Researcher: The binder covers a stretch of strands and loops in the C-terminal part of RimM, a ribosome maturation factor from Bacillota. What is that surface like?

The target: MEYIAVAEVLNTHGIKGCLKMRPLTDNIERFDEDICYYLGDKKVKVTIQNYRMYKGFLYIDFEEFNDINEVLGFKKQYLYIDEKDRYELKDGSFYIDDLIGLKAYFNGEYIGDLVDVISIYSNDVYVIKNDEKEFMIPAVKEFIKKIDLENGLIDVVIIEGM

The starting minibinder: DLFDLKLGNLTKEEYRELRERFGKEIQKAKESGDYEKAARLIIEEALVKYLYKNGYIDPNSEKAQRFGRAIEIFADALAEELKNQ

Predicted structure:
């Protein structure tokens, strides 16, 4: 297992085991993900109870801790995830940030911009939106015909009910 | 009433408890070899997560139903993925 640092522990916050952190990712919504997190040099498995952003810092409470004394040792250490949980690319897969903003076409006609990707295990739903309508397209070969990051476009197939 | 279903008063604690219940049921289904049931539970959990993240959208709304239909397409593939873990 390879670990990827996603936040740096700067200090404790309060007396209940909250940690003040510097995020190492621009995607703060990462911390909503139901995955395994690992804290510190010993990679202690932890569960995020809640998190918030305040003045550019990330504050996280963990289910495993309820007292400042339990977390004093993590200062200047990191919060990690497993490399596998980084949304690793598979054949035909792309990083979510590379997909946001693509212009979507069906039969050569513009139908909207890709505005969100919703992932369920290795299965993605692309959300494509224009001024009138929103489409939710399963990211499978049947419906995703071409992704052209160089030109900023995606060719899709739309059926009723999307 | 539909607005009562959309209350947005599901606390983080209540959401966490609901997610834990899904986790236990998913694990139980996987342990019994019922990967179709496990996949269905994962799909239901994905819908709940989507609704919570999007401000407690009514689960019977057209948007929630469109999302549900999109993830249903993965049901068989997800069951196979779980079987091969």
């Amino acid at each position: 297992m390879e670990y990827i640092a996603v936040a740096e522990v700067l200090n404790t916050h309060g007396i209940k085991g909250c940690l003040k952190m510097r995020p190492l990712t621009d995607n703060i919504e990462r911390f909503d993900e139901d995955i395994c997190y690992y804290l510190g040099d010993k990679k202690v498995k932890v569960t995020i109870q809640n998190y918030r952003m305040y003045k550019g810092f990330l504050y996280i409470d963990f289910e495993e801790f309820n007292d400042i004394n339990e977390v004093l040792g993590f200062k200047k250490q990191y919060l990690y995830i497993d490399e596998k949980d980084r949304y690793e690319l598979k054949d035909g897969s792309f990083y979510i940030d590379d997909l946001i903003g693509l212009k979507a076409y069906f039969n050569g006609e513009y139908i909207g911009d890709l505005v969100d990707v919703i992932s369920i295990y290795s299965n993605d739903v692309y959300v494509i939106k224009n001024d009138e309508k929103e489409f939710m397209i399963p990211a499978v070969k049947e419906f995703i015909k071409k992704i052209d990051l160089e030109n900023g476009l995606i060719d899709v197939v739309i059926i009723e009910g999307m | 009433d539909l607005f009562d279903l959309k209350l947005g008063n599901l606390t983080k604690e209540e959401y966490r408890e609901l997610r834990e219940r899904f986790g236990k049921e998913i694990q139980k289904a996987k342990e019994s070899g019922d990967y179709e049931k496990a996949a269905r539970l994962i799909i239901e959990e994905a819908l709940v997560k989507y609704l919570y993240k999007n401000g407690y959208i009514d689960p019977n709304s057209e948007k929630a139903q469109r999302f549900g239909r999109a993830i249903e397409i993965f049901a068989d593939a997800l069951a196979e993925e779980l079987k091969n873990q």

Modeller: It is largely nonpolar, with target I118, I120, Y121, V125, M136 and P138 lying against the binder's second and third helices and acidic E134 at the edge. Every structure and every verdict on binding here is computed, not measured.

Researcher: With the starting design as the baseline, what does R19Q+Y50L+Q85M do?

Modeller: Predicted affinity falls. Binder R19 and Q85 only graze the target, whereas Y50 rests on target I118 and M136. Leucine may be too short to replace that ring, but the variant has no reliable pose to check. The baseline stays.

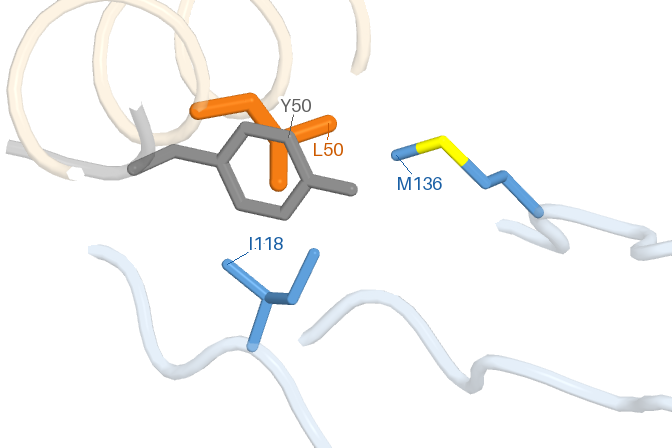
Y50L beside target I118 and M136, with the old side chain gray, the new one orange and target residues blue. Each close-up shows one of several predicted models, with close polar atoms joined by dashes; the text goes by what most predictions agree on, which may be fewer bonds.

Researcher: And R16E+R19K+L78A?

Modeller: It is inferior by the score, and its placement is uncertain. Binder R16 has no steady contact and R19 just brushes target D34. L78 lies against target Y121, so trimming it to alanine plausibly removes useful nonpolar surface.

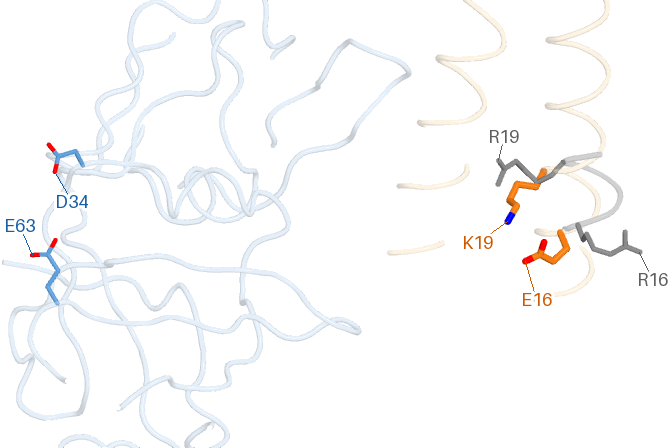
R16E and R19K with target D34 and E63.

Researcher: What about I42S+R66Q+A70V?

Modeller: Predicted affinity rises, and this becomes the baseline. The pose shifts. Binder Q66 gives up arginine's salt bridge to target E134, but keeps the hydrogen bond to its backbone, adds one to the backbone of M162 and leans on M136. Binder V70 retains alanine's contacts with target V125, M136 and P138 and also reaches M162, while binder F74 gains V125. Binder S42 loses most of isoleucine's contact with target Y121. A closer fit along the third helix may outweigh that loss.

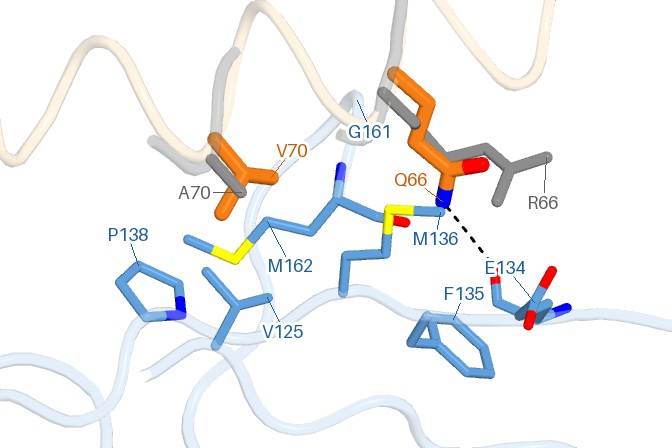
R66Q and A70V among target V125, E134, M136, P138, G161 and M162.

Researcher: How does L7N+S42I+Q66R compare?

Modeller: It is less likely to bind, by the model, so it is dropped. Binder position 7 makes no lasting contact either way, and I42 regains target Y121. Binder R66 lies against target G161 and M162 without glutamine's backbone hydrogen bonds, and no salt bridge returns. Those lost bonds are a likely cause.

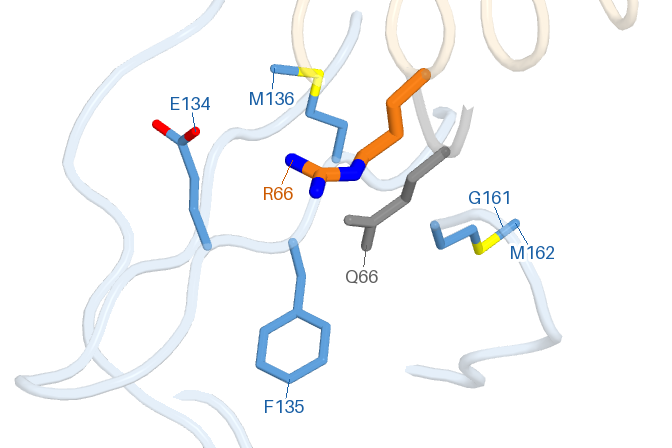
Q66R near target E134, M136, G161 and M162.

Researcher: What happens with Y50W+F67M+V70F?

Modeller: The combination is predicted to be very damaging. In the baseline, binder Y50 and F67 share target I118 and M136, and V70 nestles among V125, M136, P138 and M162. Larger side chains at 50 and 70 could crowd this area, though no dependable pose emerges to show it.

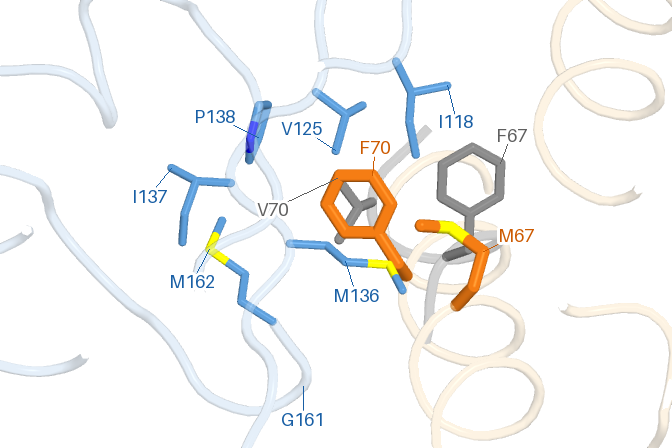
V70F and F67M overlaid on the baseline pose, with target I118, V125, M136 and P138.

Researcher: And K53L+F67N+F74H?

Modeller: Predicted affinity falls sharply, and the model cannot settle on a pose. Leucine cannot keep binder K53's salt bridge to target D116. The other changes put polar groups where binder F67 meets target I118 and M136, and where F74 covers V125, P138 and V140. Any of these could contribute.

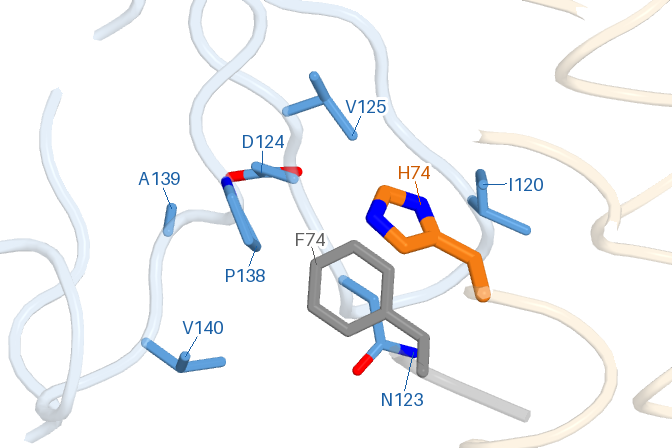
F74H overlaid on the baseline pose, with target N123, D124, V125, P138 and V140.

Researcher: What comes of K24E+Q27E+F67A?

Modeller: It is far superior by the score and becomes the baseline. Binder positions 24 and 27 stay clear of the target, and A67 gives up phenylalanine's contacts with target I118 and M136. The binder resettles: its I43 meets target I120, and its Y50 extends to D116 and V127. Meanwhile binder R69 loses its hydrogen bond to the backbone of target G161, and V70 leaves M136 and P138. Removing the ring may let the second helix sit closer, although the added negative charge could also matter.

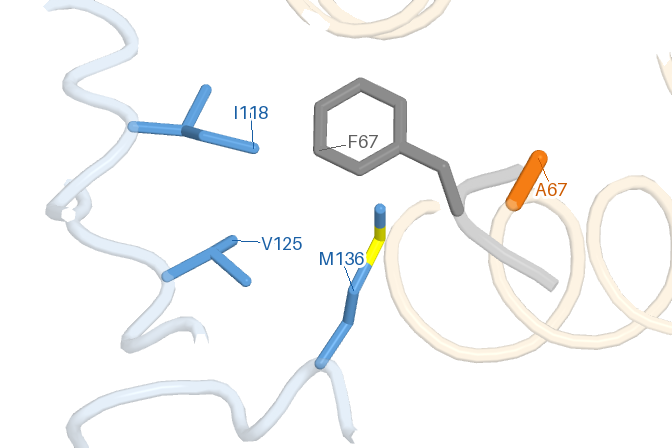
F67A beside target I118, V125 and M136.

Researcher: How does L47I+R69H+E81M fare?

Modeller: It is predicted to be very harmful, with no trustworthy pose. In the baseline, binder L47 touches target I118, R69 reaches I159 and hydrogen-bonds to the backbone of E160, and E81 hydrogen-bonds to S122 and N123. Histidine lacks arginine's reach and methionine lacks a carboxylate, so both polar anchors may be lost.

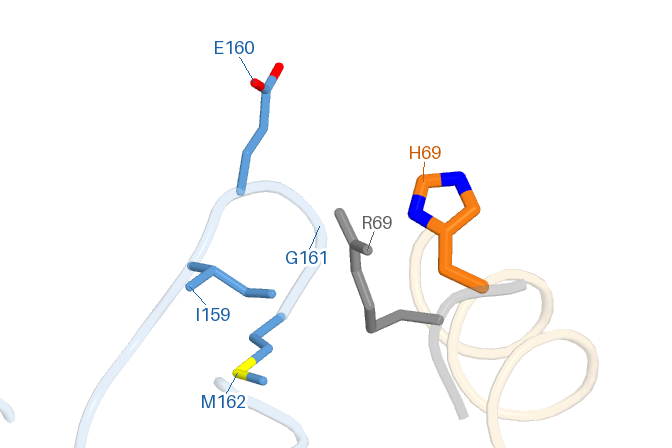
R69H overlaid on the baseline pose, with target I159, E160, G161 and M162.

Researcher: What about Q66R+I73K?

Modeller: That design is much less likely to bind, by the model, and cannot be placed with confidence. Arginine again displaces the glutamine that bonds to the backbones of target E134 and M162. Binder I73 sits against target P138, V140 and F143, a greasy patch where burying lysine's charge would probably be costly.

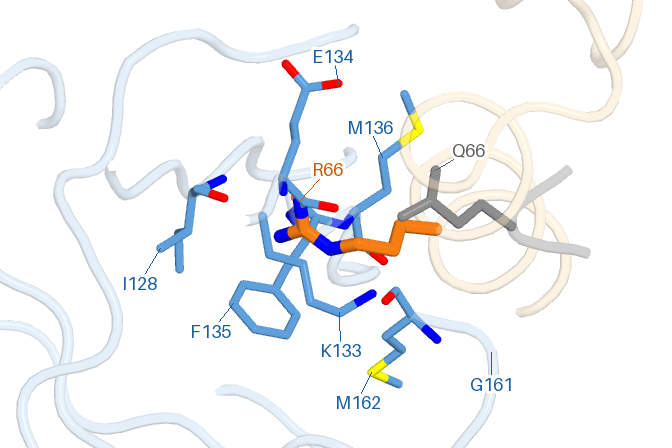
Q66R overlaid on the baseline pose, with target E134, M136, G161 and M162.

Researcher: And K28Q+L78K?

Modeller: Predicted affinity falls steeply, leaving no clear pose. Binder K28 has no stable target contact, which points suspicion at L78, a neighbour of target Y121. Together with the alanine design, this suggests the position needs a sizeable nonpolar side chain.

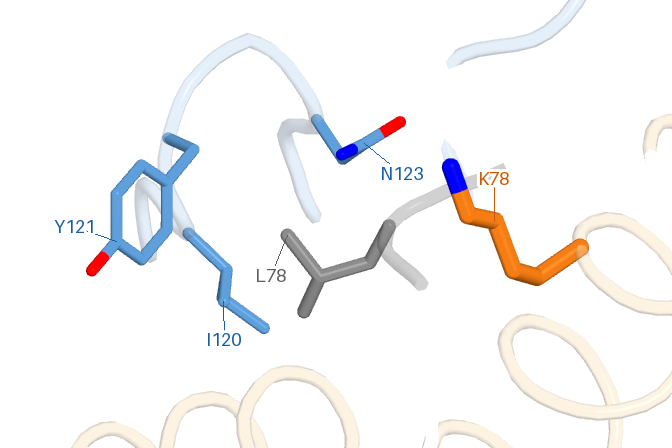
L78K overlaid on the baseline pose, with target I120, Y121 and N123.

Researcher: What does K63W+Q66L+E81N do?

Modeller: It is far inferior by the score, and the pose is unresolved. Tryptophan cannot form binder K63's salt bridge with target E134, and leucine's side chain cannot make Q66's hydrogen bonds. Asparagine may fall short of target S122 and N123, which binder E81 reaches. Their separate costs are unknown.

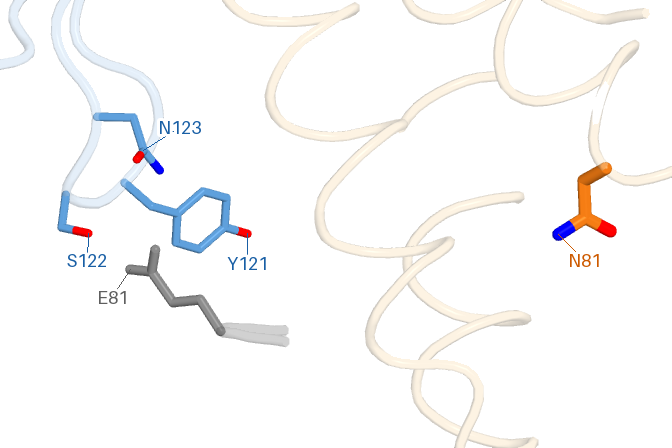
E81N overlaid on the baseline pose, with target Y121, S122 and N123.

Researcher: And A77V+L78I?

Modeller: The pair is predicted to be advantageous and is carried forward. Binder V77, like alanine, only skims target N123. I78 keeps leucine's contact with target Y121 and adds I120 and N123, so its branched shape may suit this loop better. Binder S42 now rests on target Y121 and hydrogen-bonds to it, while binder E81 loses contact with that residue and its bond to the backbone of S122.

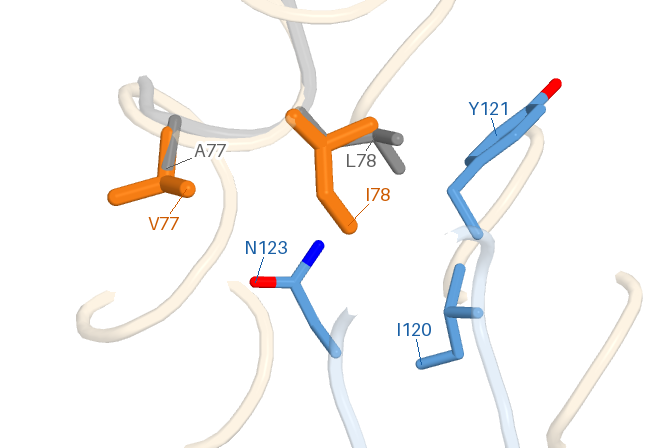
L78I and A77V beside target I120, Y121 and N123.

Researcher: How about Y50M+V77I+E81D?

Modeller: Predicted affinity falls a long way, and no convincing pose remains. Binder Y50 spans target D116, I118, V127 and M136 and hydrogen-bonds to E134; methionine offers neither its ring nor its hydroxyl. At binder 81, aspartate keeps the charge but may not reach target S122 and N123. Binder I77 adds bulk beside N123, to unknown effect.

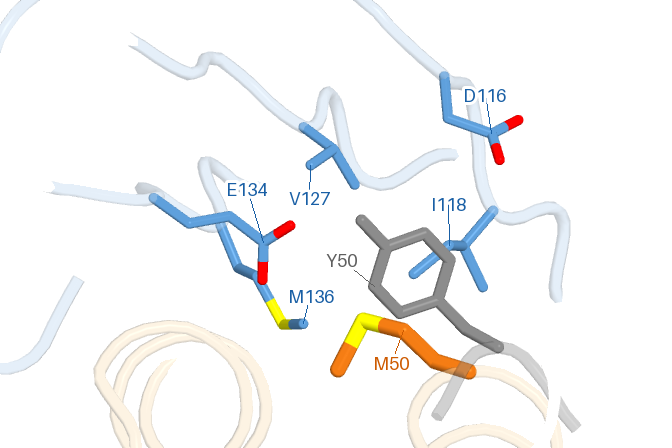
Y50M overlaid on the baseline pose, with target D116, I118, V127, E134 and M136.

Researcher: What happens with E20D+A67F?

Modeller: It is predicted to be strongly damaging. Binder position 20 stays off the target, while the restored F67 touches target M136 and the pose shifts. This supports the inference that a ring here obstructs a better overall fit, despite making a contact of its own.

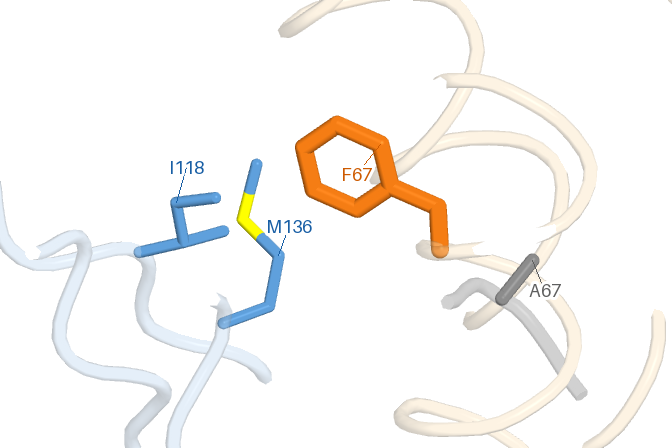
A67F beside target I118 and M136.

Researcher: And K63N+V77E+E81R?

Modeller: It is far less likely to bind, by the model, and its position on the target is undetermined. Binder N63 lacks the charge to pair with target E134, E77 introduces a charge near N123, and R81 reverses the charge of the group bonded to S122 and N123. The baseline is kept.

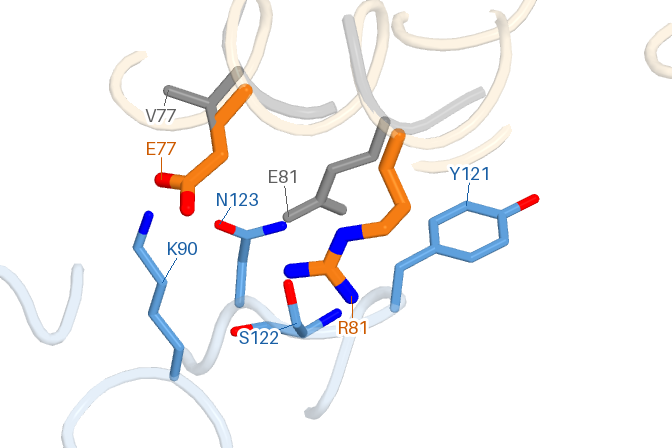
E81R and V77E overlaid on the baseline pose, with target K90, Y121, S122 and N123.

Researcher: Which design is best overall?

Modeller: The one carrying K24E+Q27E+I42S+R66Q+F67A+A70V+A77V+L78I. It is far superior to the start by the score, with a confidently predicted interface.

Its sequence: DLFDLKLGNLTKEEYRELRERFGEEIEKAKESGDYEKAARLSIEEALVKYLYKNGYIDPNSEKAQQAGRVIEIFADVIAEELKNQ

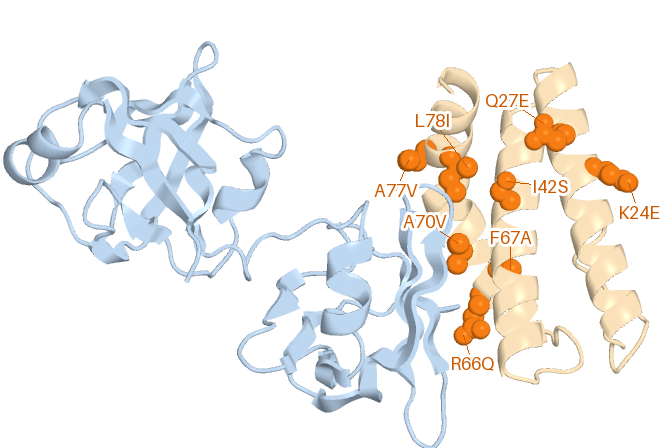
The final complex, with the target pale blue, the binder pale orange and side chains that differ from the start as orange spheres.

Researcher: So what does this target want from a binder?

Modeller: The predictions favor a well-fitted nonpolar centre. Binder Y50 lies across target I118, V127 and M136, and binder V70, I73 and F74 cover the patch formed by target V125, P138, V140 and F143. Binder I43, A46, I78 and L82 gather around target I120 and Y121. Binder position 67 does best with a small side chain.

At the rim, they favor polar groups with the right reach. Binder K53 and K63 pair with target D116 and E134, Q66 and R69 bond to the target's backbone, and S42 and E81 hydrogen-bond to the target's turn from Y121 to N123.

They argue against large side chains at binder 67 and 70, arginine at 66, charge at 73 or 78, and replacing Y50, F74 or E81. Since the changes come in groups, each of these single-position preferences remains an inference.